User: The target is a DUF861 domain-containing protein from Acidithiobacillus.

Target sequence: MTMEYISGAQRATLQSMGLPNDNGFMKDFLGSNDKSTPLTCGFFRMEKGDPLTYKYGFDEMKLVVEGEVIVTDESGQSRKGIPGDIFYFSSGSEITFSSASCATIFYCALREMISSV

Starting minibinder: NMSRAELEAEYKRVYARWAALYDKLVENYGIGGGPASDPEFMRIYKARMKAVKRLKELRRLLAQ

Predicted structure:
Amino acid sequence: MTMEYISGAQRATLQSMGLPNDNGFMKDFLGSNDKSTPLTCGFFRMEKGDPLTYKYGFDEMKLVVEGEVIVTDESGQSRKGIPGDIFYFSSGSEITFSSASCATIFYCALREMISSV
Amino acid sequence: NMSRAELEAEYKRVYARWAALYDKLVENYGIGGGPASDPEFMRIYKARMKAVKRLKELRRLLAQ
């Protein structure tokens, strides 16, 4: 069994999420390929623009690796994430993301990989 | 050759189109994308990206 490796994944070109301001990008990079215990990681890039609200259908951790992100949960709690900060989102959570500048964020989620186009 | 009023009307129309496509994709496949091997996903995804490109151009023209 060999490890999987992707050089420079943080700096790789990410796929547009199709937001109207085109300010959100993401790409799955590696996954377990195990439908019973799916694990997927990737990078999310958010630039200045309209907030993104997302309802999670899976558990996910996010680690801020560059820039700054504002994360607001459905209770109205807001946190500013900076490099080194970790967020955990459980399935069923509704979360709003924004940035006053930009952010690059590693994520690890309990879901199968989604093919990029 | 479009007037500002015509550009604003086009923007509203394209935005409404974008919103319908976005809702359909998120409902059926999720926010991050879908399988490239699924022709229905690819059709809707491509249509949404066309709308995004048009919105970007319209914002540029309206900013002049």
């Amino acid at each position: 069994m060999t490890m999987e490796y992707i050089s420079g994944a943080q700096r790789a070109t990410l796929q547009s999420m199709g937001l109207p301001n085109d300010n959100g990008f993401m790409k799955d990079f590696l996954g377990s390929n195990d439908k019973s215990t799916p694990l997927t990681c990737g990078f999310f890039r958010m630039e200045k623009g309209d907030p993104l609200t997302y309802k999670y259908g899976f558990d996910e951790m996010k680690l801020v690796v560059e820039g700054e992100v504002i994360v607001t949960d459905e209770s109205g709690q807001s946190r500013k994430g900076i490099p080194g900060d970790i967020f955990y989102f459980s399935s069923g959570s509704e979360i709003t993301f924004s940035s006053a500048s930009c952010a690059t964020i590693f994520y690890c989620a309990l879901r199968e990989m989604i093919s990029s186009v | 050759n479009m007037s500002r009023a015509e550009l604003e009307a086009e923007y509203k129309r394209v935005y409404a189109r974008w919103a319908a496509l976005y809702d359909k994709l998120v409902e059926n496949y999720g926010i991050g994308g879908g399988p490239a091997s699924d022709p229905e996903f690819m059709r809707i995804y491509k249509a949404r990206m066309k709308a995004v490109k048009r919105l970007k151009e319209l914002r540029r023209l309206l900013a002049q």

Expert: All structures and binding effects discussed here are computed, and none has been tested by experiment.

User: Would swapping the starting design for Gly34→Val + Arg48→Trp + Val52→His improve the binder?

Expert: No, the prediction is a setback, with no reliable bound arrangement. In the starting design, loop residue Gly34 grazes target Ile114 and Ser115. On helix 2, Arg48 hydrogen-bonds to the target's Met17 backbone, and Val52 rests against its Gly18 and Asp22. Added bulk may crowd these sites, but no single mutation can be blamed.

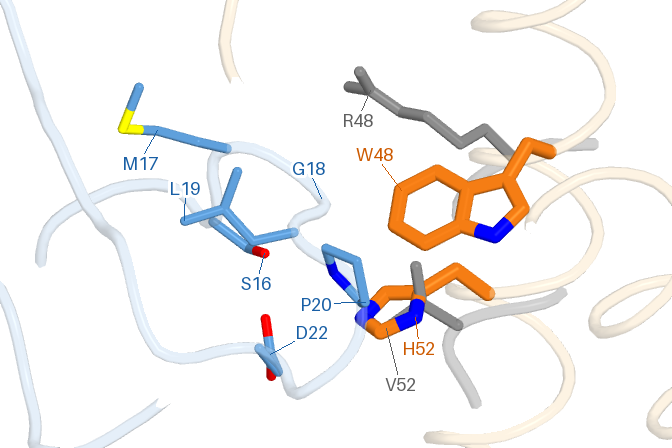
Val52→His and Arg48→Trp near target Ser16 to Pro20 and Asp22, with old side chains gray, new ones orange and target residues blue. The close-ups each come from a single predicted structure, whose polar contacts are dashed; the text follows the consensus of the predictions, so the two can differ.

User: After Gly32→Asp + Arg48→Glu + Arg59→Asp, does the binder attach better?

Expert: No, it is predicted to attach less well, and its placement becomes uncertain. Loop residue Gly32 only brushes target Met26 and Ile114, but the two helix 2 arginines donate hydrogen bonds to the target backbone at Met17 and Pro20. Acidic side chains cannot replace those donors, which may contribute.

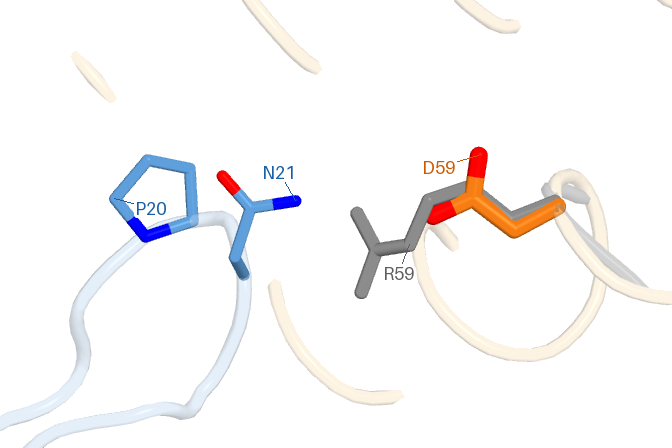
Arg59→Asp near target Pro20 and Asn21, overlaid on the earlier design's pose.

User: Rank Trp18→Val + Ala36→Tyr + Met49→Gln against the baseline, still the starting design.

Expert: The baseline is expected to bind more strongly; the variant has no convincing docked position. Trp18, on helix 1, hydrogen-bonds to the target's Gly18 backbone and covers its Leu19 and Pro20. Valine lacks both that donor and that breadth. Ala36 and Met49 start with only marginal contacts, but their share of the loss cannot be separated.

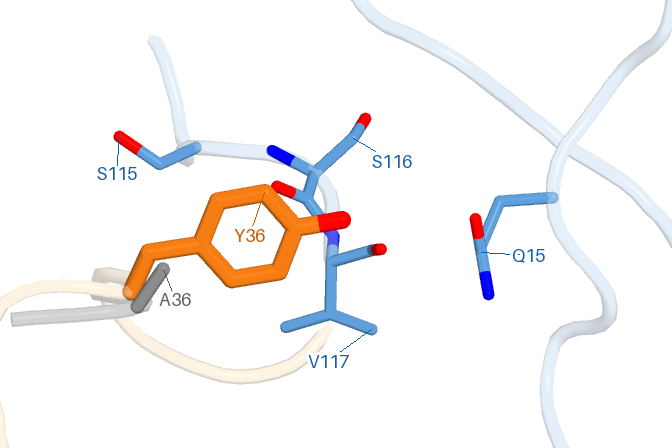
Ala36→Tyr near target Gln15 and Ser115 to Val117, overlaid on the earlier design's pose.

User: Does Met49→Lys show enhanced affinity?

Expert: No, predicted affinity is diminished, and the model cannot place the binder with confidence. Met49, on helix 2, just reaches target Ser16 and Gly18. Such light contact does not explain the result, though a charge may be poorly accommodated there.

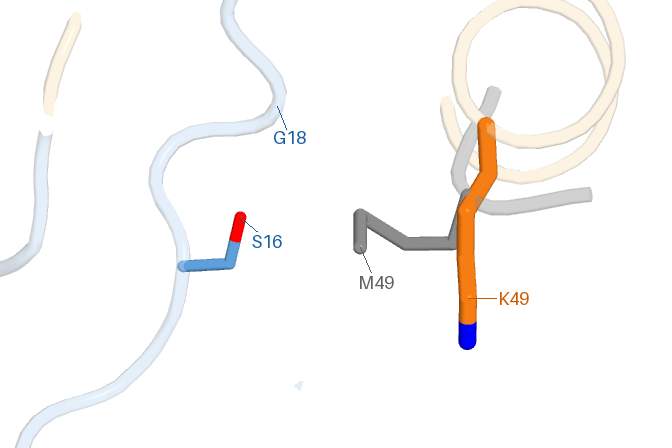
Met49→Lys beside target Ser16 and Gly18.

User: Is Ile31→Leu likely to strengthen binding?

Expert: No, it is predicted to be neutral. In the loop, Ile31 lies against target Met17, Leu52 and Tyr54. Leucine keeps Met17 and Tyr54 but loses Leu52, while binder Arg59 gains contact with target Asn21. This hydrophobic patch seems to accept either isomer, and Ile31 stays.

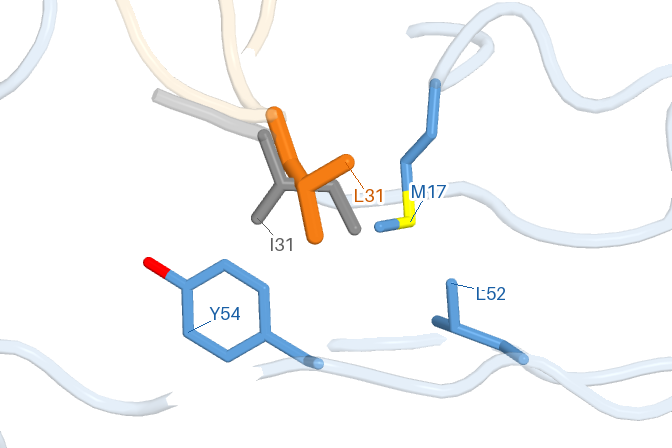
Ile31→Leu with target Met17, Leu52 and Tyr54.

User: Would Tyr45→Val be an improvement on the baseline?

Expert: No, it models as a setback, leaving no dependable pose. From helix 2, Tyr45 hydrogen-bonds to target Gln15 and leans on target Val117. Valine is much shorter and has no hydroxyl, so it probably cannot do either job.

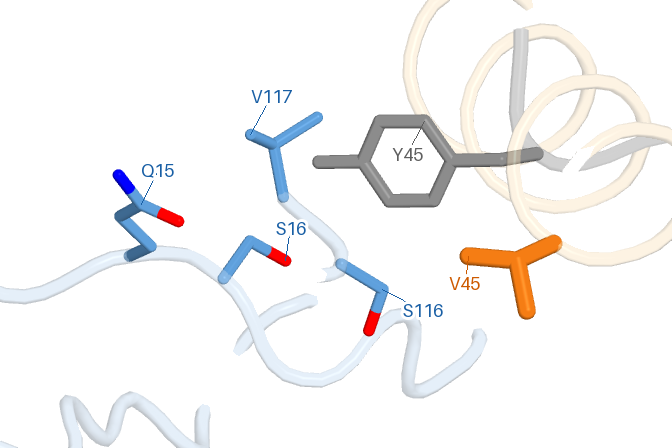
Tyr45→Val near target Gln15, Ser16, Ser116 and Val117.

User: Does the binder attach better with Gly33→Leu?

Expert: Yes, the models have it attaching better, so this becomes the baseline. Gly33 merely skims target Ile114, whereas leucine reaches from the loop to target Gln15 and Met26. Binder Ile31 trades target Met17 and Leu52 for Phe58 and Ile114, and binder Tyr45 loses its hydrogen bond to Gln15. Burying more nonpolar surface plausibly outweighs those losses.

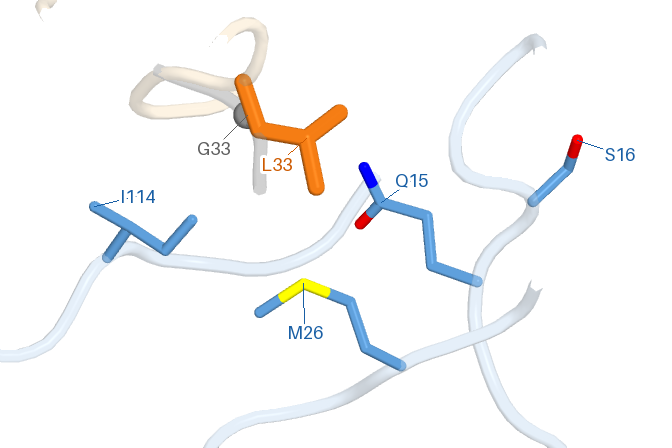
Gly33→Leu among target Gln15, Ser16, Met26 and Ile114.

User: Which binds more strongly, Ala36→Asn or this new baseline?

Expert: The variant appears stronger in the predictions, and Asn36 is carried forward with Leu33. The loop's alanine touches target Val117; asparagine instead hydrogen-bonds to target Gln15. Two amides pair readily, so the gain may come from giving Gln15 a polar partner again.

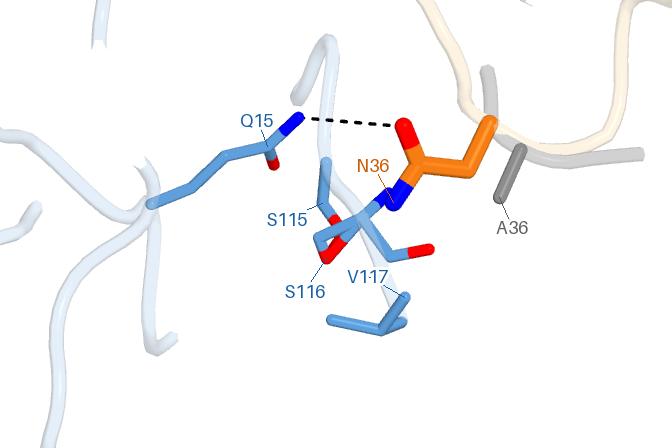
Ala36→Asn with target Gln15 and Ser115 to Val117.

User: Is affinity enhanced by Ile31→Trp + Gly34→Trp + Pro35→Gln?

Expert: No, computed affinity drops. Trp31 keeps target Tyr54 and hydrogen-bonds to the target's Lys55 backbone, but gives up Phe58 and Ile114. Trp34 reaches target Met17, Met26 and Tyr54, and Gln35 adds target Ser116 to proline's Ile114 contact.

However, the binder shifts. Its Leu33 leaves Met17 and Met26, where it sits in the baseline, and its Asn36 loses the bond to Gln15. The remodeled loop seems to displace better interactions than it creates.

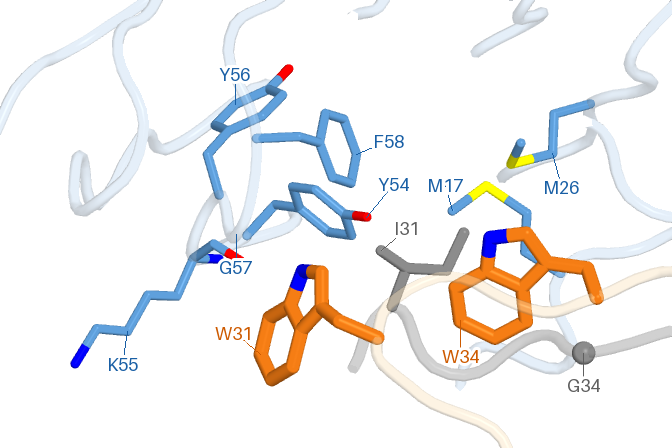
Ile31→Trp and Gly34→Trp with target Met17, Met26 and Tyr54 to Phe58.

User: Is Met49→Leu likely to tighten binding?

Expert: No, it is predicted to weaken it. In the current baseline, Met49 sits against target Ser16, while leucine only grazes Ser16 and Gly18. Since lysine also does worse, the site may need methionine's combination of reach, flexibility and no charge.

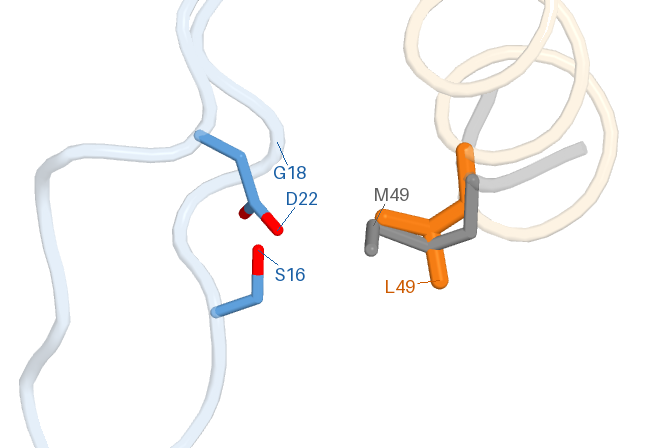
Met49→Leu near target Ser16, Gly18 and Asp22.

User: Would replacing the baseline with Val52→Met be a step forward?

Expert: No, the models indicate a step back. Methionine keeps valine's contacts with target Gly18 and Asp22 and adds Pro20, so the contacts alone do not account for it. A compact side chain may simply fit better, which is consistent with the earlier combination containing His52.

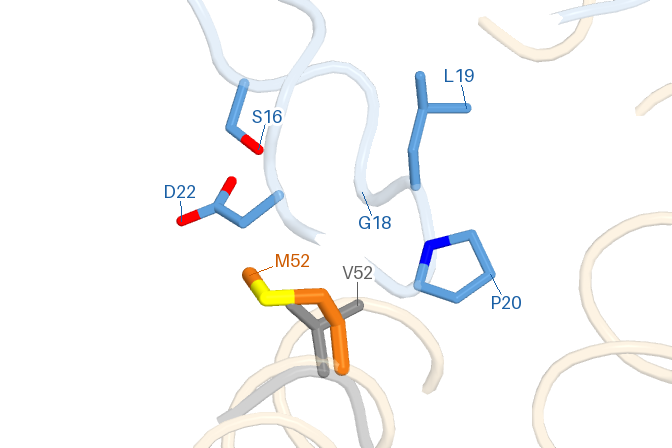
Val52→Met with target Ser16, Gly18, Leu19, Pro20 and Asp22.

User: Does Leu55→Trp make the binder attach better?

Expert: No, predicted attachment is much worse. Both side chains meet target Pro20 from helix 2, but with tryptophan, binder Arg59 loses its hydrogen bond to the Pro20 backbone and its contact with target Asn21. A new salt bridge from binder Lys56 to target Asp22 does not compensate. The large double ring may disturb the fit around the proline.

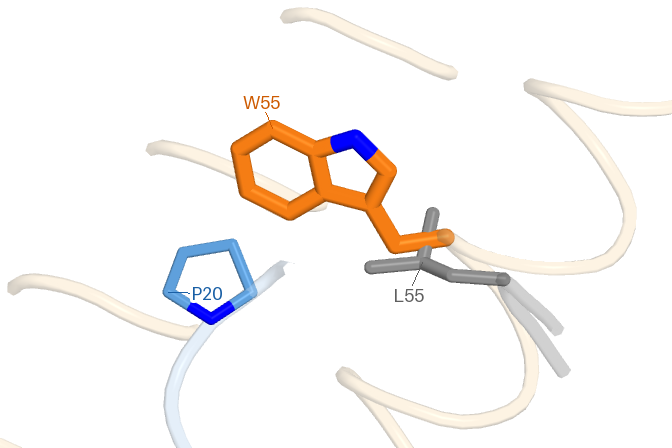
Leu55→Trp beside target Pro20.

User: How does Tyr15→Val rank against the baseline?

Expert: The baseline is predicted to bind more strongly. Binder Tyr15 reaches from helix 1 to target Pro20, while valine makes no lasting contact with the target. Aromatic rings stack well against proline, and valine is probably too short to substitute.

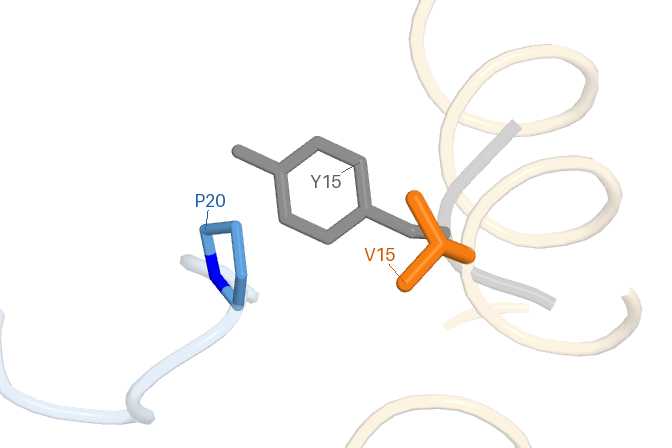
Tyr15→Val beside target Pro20.

User: Does Arg59→Leu enhance affinity?

Expert: No, modeled affinity is lower. Arg59 hydrogen-bonds to the target's Pro20 backbone and to Asn21, which it also lies against. Leucine hardly reaches Asn21 and its side chain cannot donate a hydrogen bond, which likely explains the loss. Again, a salt bridge from binder Lys56 to target Asp22 appears without rescuing the variant.

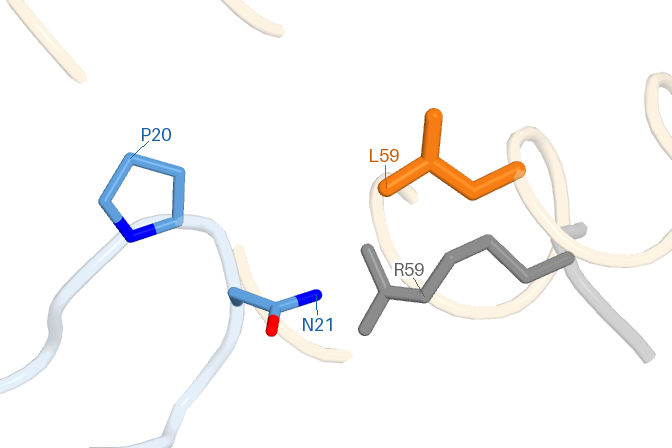
Arg59→Leu with target Pro20 and Asn21.

User: Is Leu33→Gly + Asn36→Ala + Arg59→Glu likely to strengthen binding?

Expert: No, it is expected to weaken it greatly, and no credible pose remains. It removes the leucine against target Met17 and Met26, the asparagine bonded to target Gln15, and the arginine bonded to target Pro20 and Asn21. The result is the starting design with only Arg59→Glu. Because that design does dock, the lost pose points to glutamate, which like aspartate and leucine lacks arginine's donors.

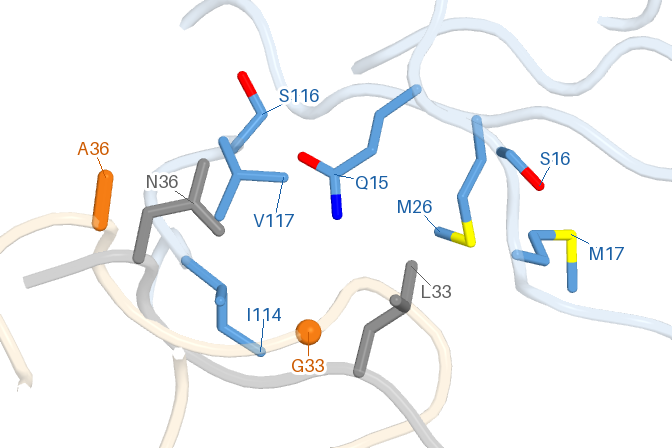
Leu33→Gly and Asn36→Ala near target Gln15 to Met17, Met26, Ile114, Ser116 and Val117.

User: Would switching to Tyr45→Arg improve the design?

Expert: No, it is a predicted setback. Tyr45 now rests on target Gln15 and hydrogen-bonds to the target's Ser16 backbone; arginine scarcely touches Ser16. Binder Asn36 switches from Gln15 to target Ser116, while binder Leu33 and Met49 lose target Met17 and Ser16, respectively. With valine also worse, the tyrosine ring seems to help organize this region.

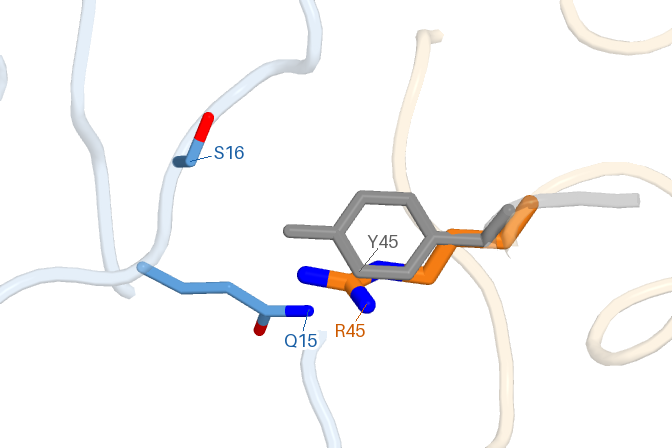
Tyr45→Arg with target Gln15 and Ser16.

User: After Val26→Arg + Arg48→Val + Leu55→Phe, does the binder attach better?

Expert: Yes, it is predicted to attach far better, and all three mutations are kept. Binder Val26, on helix 1, has no consistent target contact, but arginine extends along target Tyr54 and hydrogen-bonds to the target's Lys55 backbone. Val48 exchanges arginine's bond to the target's Met17 backbone for contact with Gly18. Phe55 stays on target Pro20, and binder Arg59 keeps its backbone bond there, so one ring may fit where tryptophan's two do not.

Elsewhere, binder Leu33 gains target Gln15, while binder Trp18 and Arg59 lose their packing against target Leu19 and Asn21, respectively. None of the three mutations is tried alone, so the credit belongs to the set.

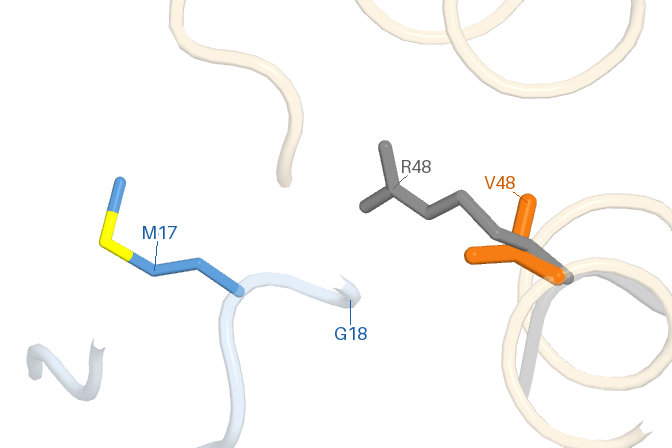
Arg48→Val with target Met17 and Gly18.

User: Which design is best overall?

Expert: The one carrying Val26→Arg + Gly33→Leu + Ala36→Asn + Arg48→Val + Leu55→Phe. It is predicted to bind far better than the starting design, with a confidently modeled interface.

Final sequence: NMSRAELEAEYKRVYARWAALYDKLRENYGIGLGPNSDPEFMRIYKAVMKAVKRFKELRRLLAQ

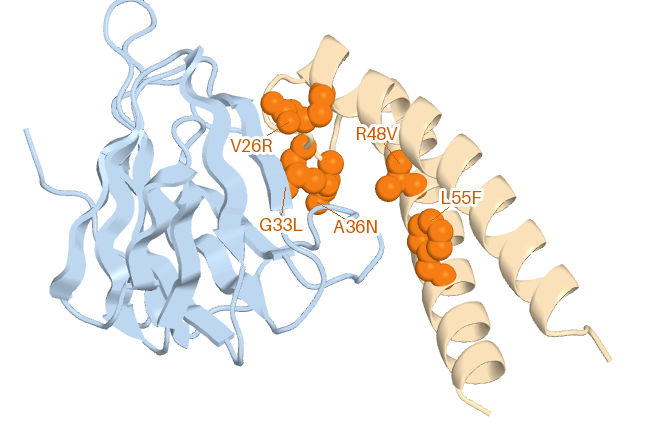
The final complex, with the target pale blue, the binder pale orange and side chains that differ from the start as orange spheres.

User: What does this target want from a binder?

Expert: The predictions favor a close fit along the target loop from Gln15 to Asp22. Surround its Pro20 with binder Tyr15, Trp18 and a leucine or phenylalanine at 55, and keep the hydrogen bonds from Trp18 and Arg59 to the target backbone. Target Gln15 and Ser16 suit the binder's aromatic Tyr45, polar Asn36 and flexible Met49. Compact valines at binder positions 48 and 52 lie over target Gly18.

The models also favor aliphatic residues at binder positions 31 and 33, covering target Met17, Met26, Tyr54, Phe58 and Ile114. Binder Arg26, reaching target Tyr54 and Lys55, looks useful, though it is supported only in combination.

In the binder, the predictions argue against tryptophan at 55, leucine or acidic residues at 59, valine at 15, valine or arginine at 45, lysine or leucine at 49, methionine at 52, and loading the loop with bulky rings. New contacts appear to help only when they do not cost more valuable ones.